# Mutations in a minibinder directed at a Nitrososphaerota transcriptional regulator

The target is a transcriptional regulator from Nitrososphaerota, possibly a single domain of it.

Target sequence: MPRYRLTIRRTFGDLSLETDRLEELVESADKLVSAAKMIESRVGATEQLHGQTEDTAGTARKRRGRSEAALALDAIERLLIPSGFFSTPKTTAEVRLKIAEATGLKLQSRKVSQALGYLYNQKKLTRVGQRGNYRWLKK

Starting minibinder sequence: SPRILLRRFPSRRFIVRIELRRRGEVFPFELPLPPGRSILRFTGFRRARVAVFDEDGNLLAEIESEDPDFEIIFEN

Structure prediction before any mutation:
């Protein structure tokens, strides 16, 4: 039985998580990232300019910690777009299924939709249809 | 570092309510955690209060640490 492992390292702390429930693991990561942004913003406001406040999170203890929306975005940009997958219009469900096929990740439909909407707003994809029934294709 | 060792019910996620304290400032937040092994480590705070609830809202565990560096471990 496969197990998913996630480690997120931030200046205020670490989360290391091992579970067989990917969607809940990504939810945990999303909440931790949100808390980190609030904490880092408030700590940054205490005016440490250089030295001890130099952000190690920005410079590279990069490990396999990512939100589900970031995982969706990465898979779409690095795998699906270059492969020509969007040469024909695709529904969010087809994108989600293709990500699962290519990476083994079963991402929430809402998070895949968020990643697709972001790419549309960045002019990297286009879409046809109406709200709630979009199909996505290369620009 | 002080440690919290918690047993989880195998098929259920937990809600962990965390208050970190630093220089008189409080940083409250909640984390849902899936069943499985979780290790949370917080650095640079004077105190932490951690309360663990099941999905029904029952308090499973609570700890307060005054150690500036601490580690919270959830294991099956």
């Amino acid at each position: 039985m496969p197990r998913y492992r996630l480690t997120i390292r931030r200046t205020f702390g670490d989360l290391s998580l091992e579970t067989d429930r990917l969607e809940e693991l990504v939810e945990s990561a999303d909440k931790l990232v949100s808390a980190a942004k609030m904490i880092e913003s408030r700590v940054g406001a205490t005016e440490q300019l250089h030295g001890q406040t130099e952000d190690t999170a920005g410079t590279a203890r990069k490990r396999r910690g990512r939100s589900e929306a970031a995982l969706a975005l990465d898979a779409i940009e690095r795998l699906l777009i270059p492969s020509g997958f969007f040469s024909t219009p695709k529904t969010t469900a087809e994108v989600r299924l293709k990500i699962a096929e290519a990476t083994g990740l079963k991402l929430q439909s809402r998070k895949v939709s968020q990643a697709l909407g972001y790419l549309y707003n960045q002019k990297k994809l286009t879409r046809v249809g109406q709200r709630g029934n979009y199909r996505w294709l290369k620009k | 570092s002080p440690r919290i060792l918690l047993r989880r019910f195998p098929s259920r996620r937990f809600i962990v309510r965390i208050e970190l304290r630093r220089r008189g400032e409080v940083f409250p937040f909640e984390l849902p955690l899936p069943p499985g092994r979780s290790i949370l480590r917080f650095t640079g705070f004077r105190r932490a209060r951690v309360a663990v609830f099941d999905e029904d809202g029952n308090l499973l565990a609570e700890i307060e640490s005054e150690d500036p560096d601490f580690e919270i471990i959830f294991e099956n």

All structures and outcomes described here are computational predictions, untested by experiment.

## P35R

P35R, in a binder loop, outperforms the starting design in silico. Like proline, Arg35 rests against target Arg21 and hydrogen-bonds through its backbone to target Thr19. It adds a backbone hydrogen bond and a salt bridge to target Glu24, although its charge lies near that of Arg21. Proline lacks an amide hydrogen and restricts the chain, so its removal may matter more than the added charge. This variant becomes the parent sequence.

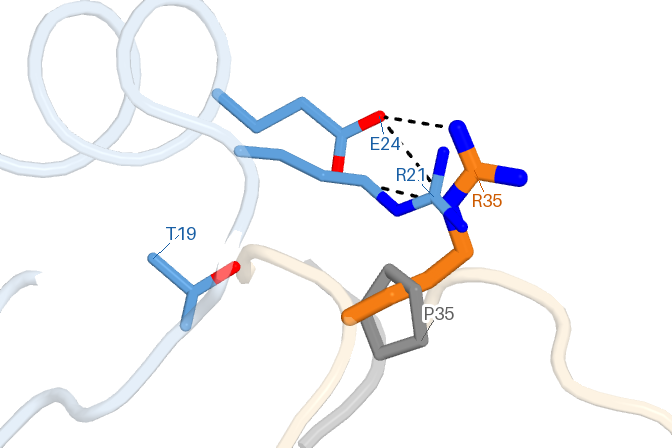
P35R beside target Thr19, Arg21 and Glu24, with the old side chain in gray, the new one in orange and target residues in blue. Here and below, any dashes link polar atoms that lie close in one sampled model; some don't hold up in repeat predictions, and the text doesn't count them.

## L40F

L40F, in the binder's fourth strand, is expected to make little difference. Leu40 contacts target Leu15, and the larger ring also reaches target Leu17 and Leu32. However, the pose shifts and binder Leu20, Leu31 and Pro32 lose contacts, which may cancel the extra hydrophobic packing. The parent sequence keeps Leu40.

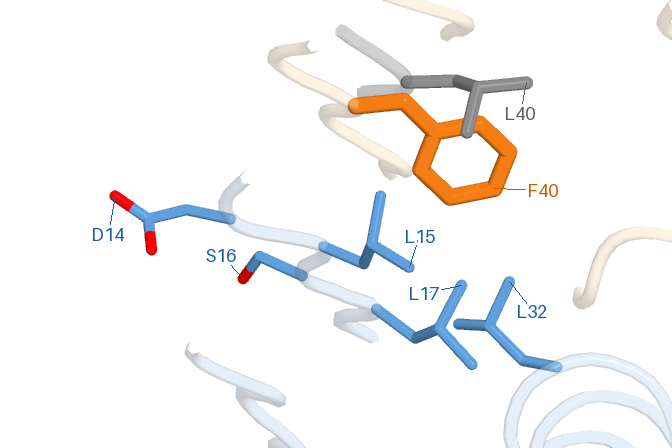
L40F with target Asp14, Leu15, Ser16, Leu17 and Leu32.

## R23D

R23D performs on a par with the parent sequence in silico. Neither side chain at this binder loop position contacts the target consistently, which probably explains why a charge reversal passes unnoticed. Arg23 stays.

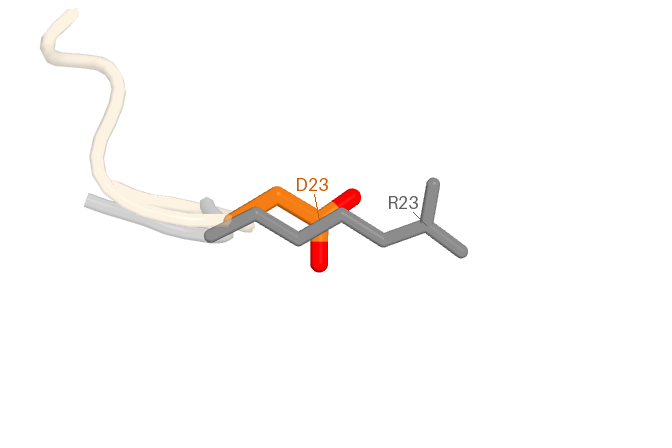
R23D, with no target residue near enough to be drawn.

## V26T/E66D

The pair V26T/E66D is expected neither to help nor to hurt, and is set aside. Binder residue 26, in the third strand, hydrogen-bonds to target Arg42 through its backbone, which threonine does as readily as valine. Binder loop residue 66 has no lasting target contact in either form.

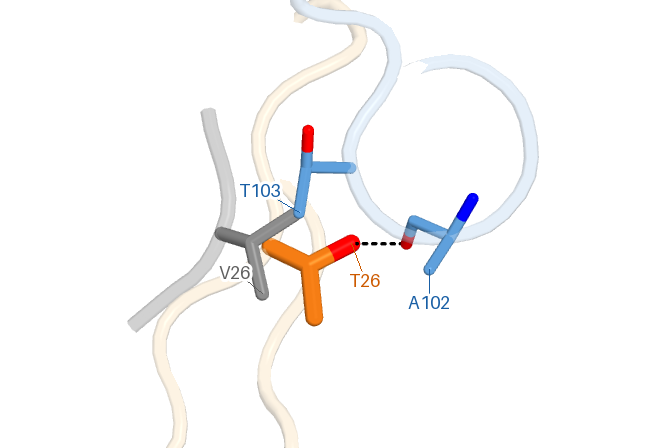
V26T with target Ala102 and Thr103.

## R23Y

With R23Y, predicted binding is essentially unchanged. Unlike arginine, the tyrosine finds partners, target Leu71 and Asp74, while the pose shifts and binder Pro34 leaves target Leu25. These new contacts lie outside the main site and bring no net benefit, so the mutation is dropped.

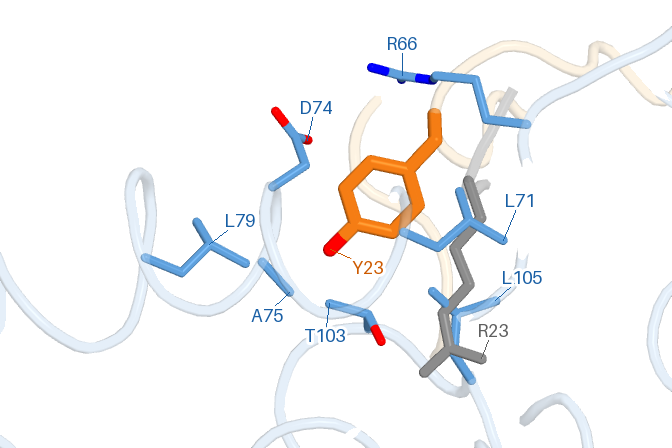
R23Y among target residues including Leu71, Asp74 and Leu79.

## F42W

F42W ties with the parent sequence in silico and is not retained. In the binder's fourth strand, Phe42 only grazes target Phe12 and Gly13, and tryptophan is similarly marginal against target Asp14 and Leu15. The larger ring apparently finds no pocket to fill, and the shifted pose trades some contacts for others.

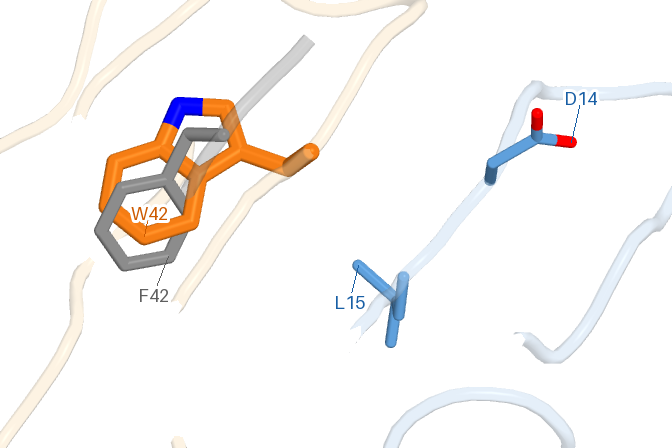
F42W beside target Asp14 and Leu15.

## R23K/F42L

R23K/F42L is expected to bind about as well as the parent sequence. Binder Lys23 remains free of steady target contacts, while Leu42 settles against target Leu15. The pose moves, pairing the backbone of binder Arg37 with target Asp20 but separating binder Leu31 from target Leu15. Position 42 seems to tolerate hydrophobic residues of different sizes, and neither mutation is kept.

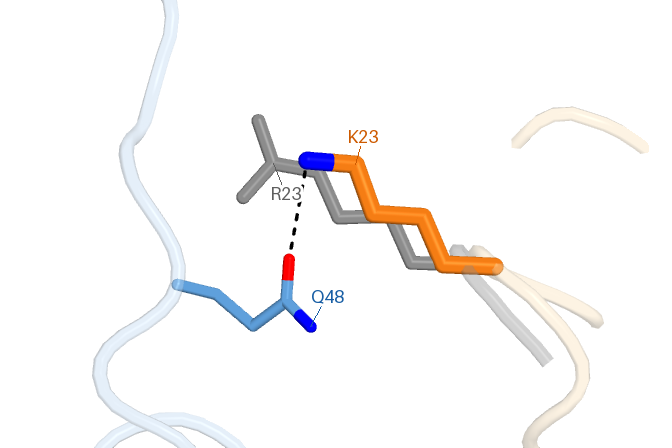
R23K with target Gln48.

## F27Y/F29L

The combination F27Y/F29L, in the binder's third strand, is neutral in silico. Tyr27 preserves the phenylalanine's contacts with target Met38, Ile39, Arg42 and Val43. Leu29 still meets target Ala35 but no longer reaches Ile39. Both replacements offer substantial nonpolar surface to the target helix, which plausibly explains the tolerance. The phenylalanines remain in the parent sequence.

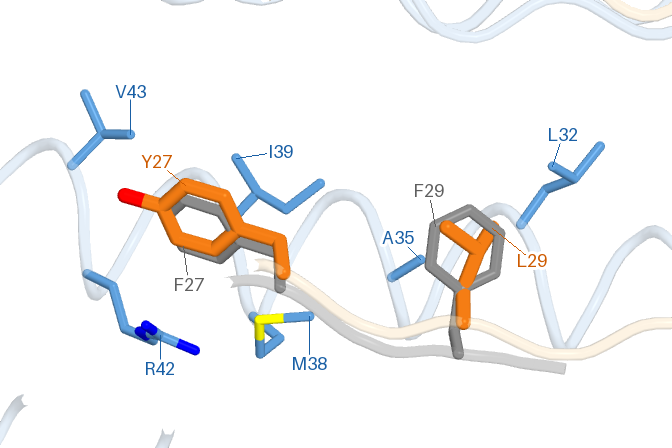
F27Y/F29L against target Leu32, Ala35, Met38, Ile39, Arg42 and Val43.

## E25K

No appreciable change in binding is predicted for E25K, which is not adopted. In the binder's third strand, Glu25 forms a salt bridge with target Arg42. Lysine gives this up and, in a shifted pose, lies against target Thr46 and hydrogen-bonds to it. The salt bridge therefore appears replaceable.

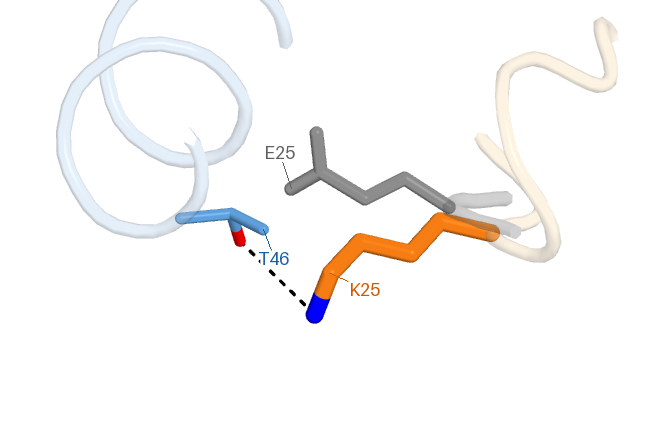
E25K next to target Thr46.

## R13A

R13A is expected to be a weaker binder than the parent sequence. From a binder loop, Arg13 forms salt bridges with target Glu24 and Glu27, whereas alanine makes no sustained contact. The pose shifts and binder Leu20 and Leu31 lose packing. Binder Arg12 takes up a salt bridge to Glu24, apparently without making up for the loss in this arrangement. Arg13 is retained.

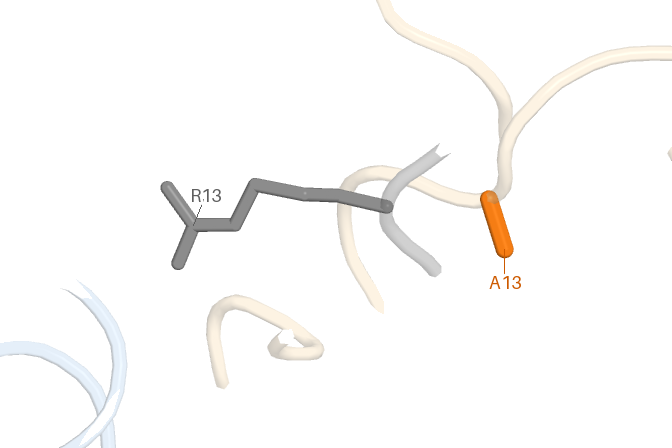
R13A, with no target residue close enough to appear.

## S38A

S38A, in the binder's fourth strand, underperforms in silico and is discarded. Serine and alanine both make only glancing contact with target Ser16 and Leu17, so the local contacts do not explain the result. The effect may be indirect, since binder Arg13 loses its salt bridge to target Glu24 and binder Phe27 loses contact with target Met38.

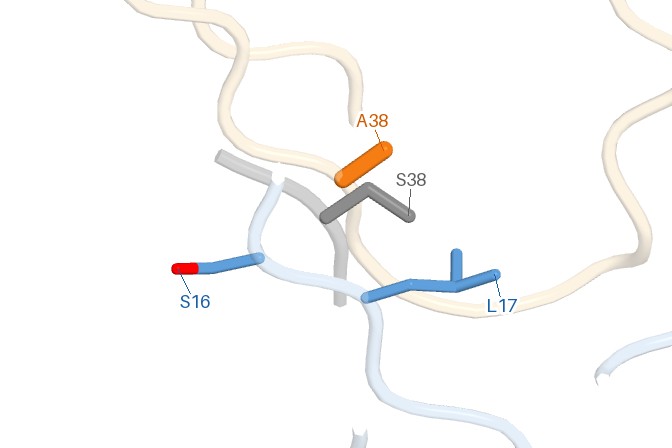
S38A beside target Ser16 and Leu17.

## F27G

F27G is expected to hurt severely. Binder Phe27 lies across target Met38, Ile39, Arg42 and Val43, whereas glycine scarcely brushes Met38, and the binder adopts a different pose. Glycine removes the packing surface and may also loosen the strand. Given the tolerance of tyrosine, a large ring here appears to anchor the binder, and Phe27 stays.

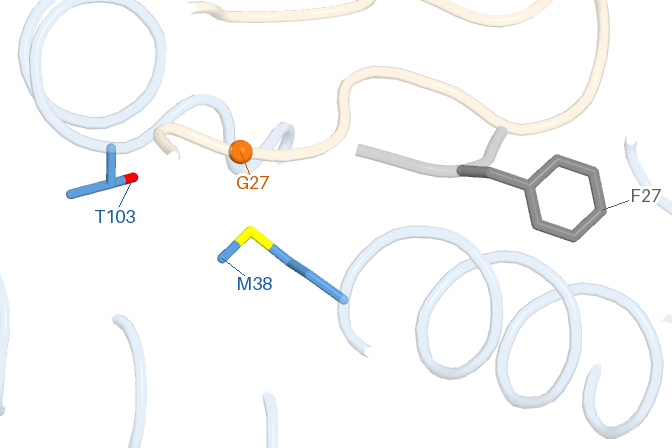
F27G with target Met38 and Thr103.

## E25A/E71D

E25A/E71D matches the parent sequence in silico. Binder Ala25 gives up the salt bridge to target Arg42 and touches target Gly104 in a shifted pose. Residue 71, in the binder's seventh strand, has no regular target partner before or after. As with E25K, the bridge seems dispensable, and the parent sequence is unchanged.

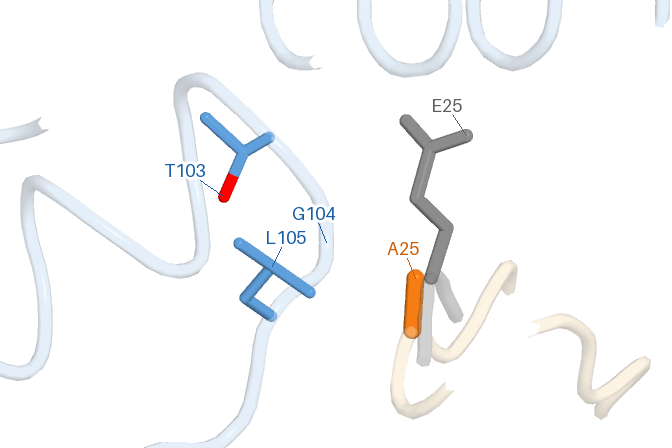
E25A near target Thr103, Gly104 and Leu105.

## R35L

R35L is expected to leave binding much as it is, and Arg35 remains. Binder Leu35 keeps the backbone hydrogen bonds to target Thr19 and Glu24 and the contact with target Arg21. It sheds both the salt bridge to Glu24 and the like-charge pairing with Arg21. This suggests that the earlier gain came from replacing proline rather than from adding a positive charge.

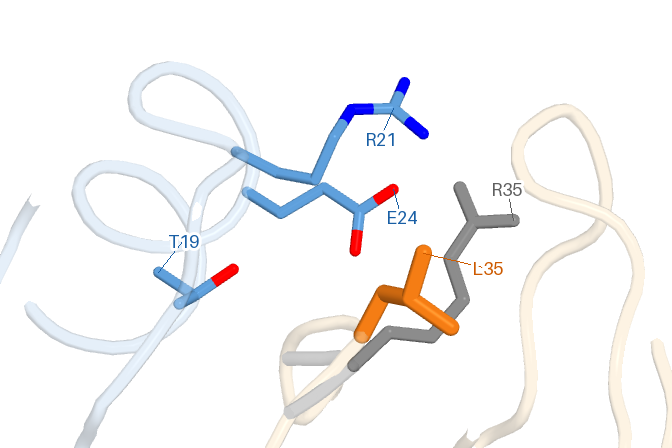
R35L with target Thr19, Arg21 and Glu24.

## L5N/L40F

L5N/L40F is expected to be a stronger binder and becomes the parent sequence. Binder Phe40 again extends the contact with target Leu15 to Leu17 and Leu32, and binder Phe42 gains Leu15, while binder Arg13 parts from target Glu24. Position 5, in the binder's first strand, has no persistent target contact with either residue. Because L40F alone was neutral and L5N is not tested alone, the gain belongs to the pair, and the contacts do not reveal what asparagine contributes.

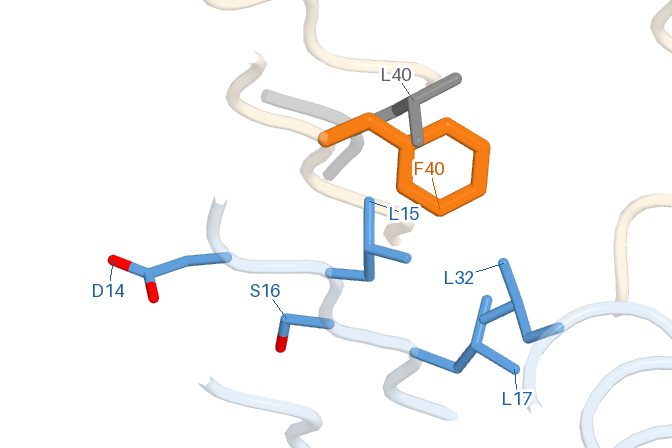
L40F, from L5N/L40F, with target Asp14, Leu15, Ser16, Leu17 and Leu32.

## D67N

D67N has no clear effect in silico. The pose shifts, but this binder loop residue engages the target steadily in neither form, so its charge probably matters little. Asp67 stays.

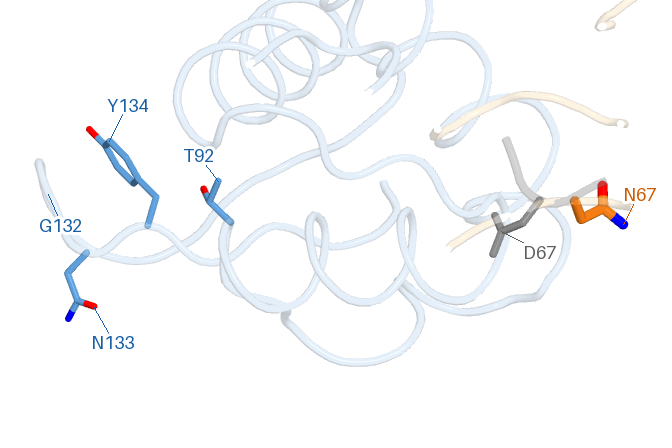
D67N with target Thr92, Gly132, Asn133 and Tyr134.

## R37F

R37F, in the binder's fourth strand, outperforms the parent sequence in silico and is carried forward. Arg37 pairs backbone to backbone with target Glu18. Phe37 instead pairs with target Asp20 and lies against Asp20 and target Arg3, while binder Ile39 takes over Glu18. The strand pairing thus slides by two residues.

Arg37 also reached Asp20 in R23K/F42L without benefit, so the ring may add something of its own, packing beside Arg3 where arginine would bring a like charge. The gain comes even though binder Arg13 loses its salt bridge to target Glu27.

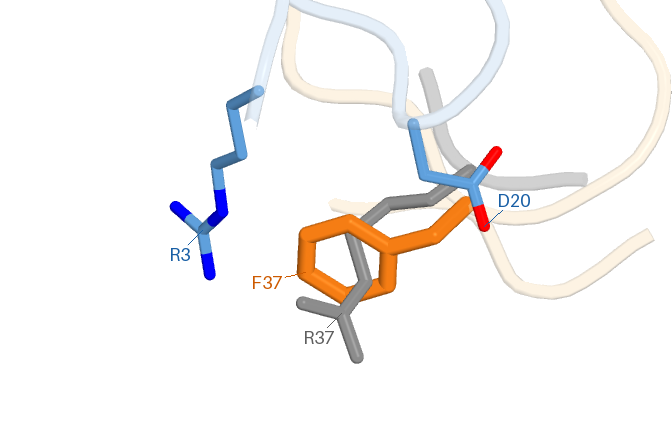
R37F against target Arg3 and Asp20.

## I39V

I39V is expected to bind comparably to the parent sequence and is not kept. Binder Val39 maintains the backbone pairing with target Glu18 but loses isoleucine's packing against it. Binder Arg41 loses both a salt bridge to Glu18 and an unfavorable proximity to target Arg5. The backbone pairing, which either β-branched residue supports, seems to be what counts.

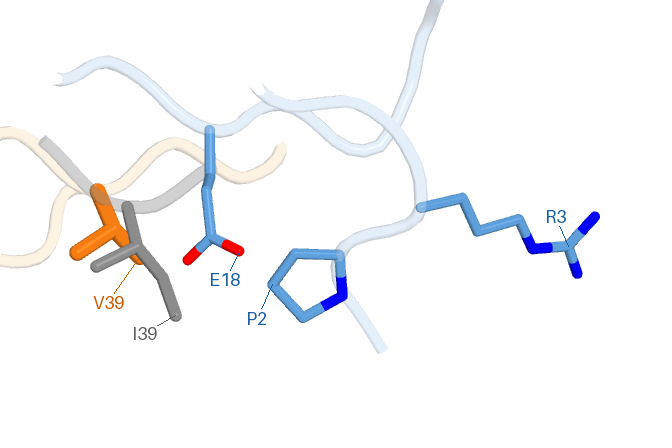
I39V with target Pro2, Arg3 and Glu18.

## F29Q

F29Q, in the binder's third strand, is expected to hurt, so Phe29 is retained. Glutamine still touches target Ala35, but the pose shifts and binder Pro34 loses target Thr19. Since leucine was tolerated here alongside F27Y, the likely cause is a polar amide placed against a nonpolar part of the helix.

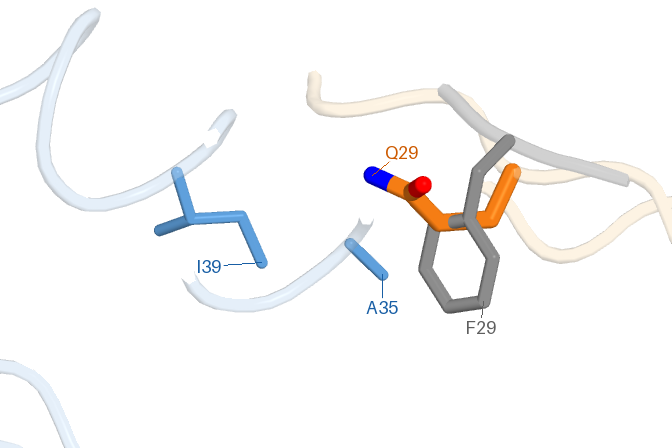
F29Q beside target Ala35 and Ile39.

## The final design and the target's preferences

The best design carries L5N/P35R/R37F/L40F. It outperforms the starting design by a wide margin in silico, and its interface is predicted with confidence.

Final sequence: SPRINLRRFPSRRFIVRIELRRRGEVFPFELPLPRGFSIFRFTGFRRARVAVFDEDGNLLAEIESEDPDFEIIFEN

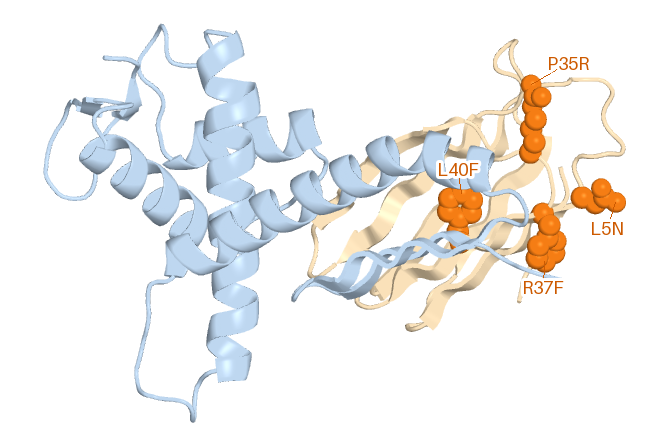
The whole final complex, with the target in pale blue, the binder in pale orange and the side chains that differ from the start as orange spheres.

The predictions favor a binder that pairs with the target's strand while covering the neighboring helix. Binder residues 37, 39, 41 and 43 pair through their backbones with target Asp20, Glu18, Ser16 and Asp14, respectively. An aromatic ring at binder position 37 suits the surface at target Arg3 and Asp20. Binder Phe40, Phe42 and Phe45 cover the hydrophobic stretch formed by target Leu17, Leu15 and Phe12, although Phe40 is favored only together with Asn5.

Against the helix, the predictions favor a large aromatic residue at binder position 27, facing target Met38, Ile39 and Arg42, and a hydrophobic one at position 29, facing target Ala35. Binder position 35 does better with arginine or leucine than with proline, probably because its backbone can then bond to target Glu24.

The mutations to avoid are glycine at binder position 27, glutamine at 29, and alanine at 13 or 38, with the caveat that the last two are tested only before the strand pairing slides in the parent sequence. Changes at binder positions 23, 25, 66, 67 and 71 offer no predicted gain. Overall, the predictions favor backbone pairing and well-placed hydrophobic side chains more consistently than any individual salt bridge.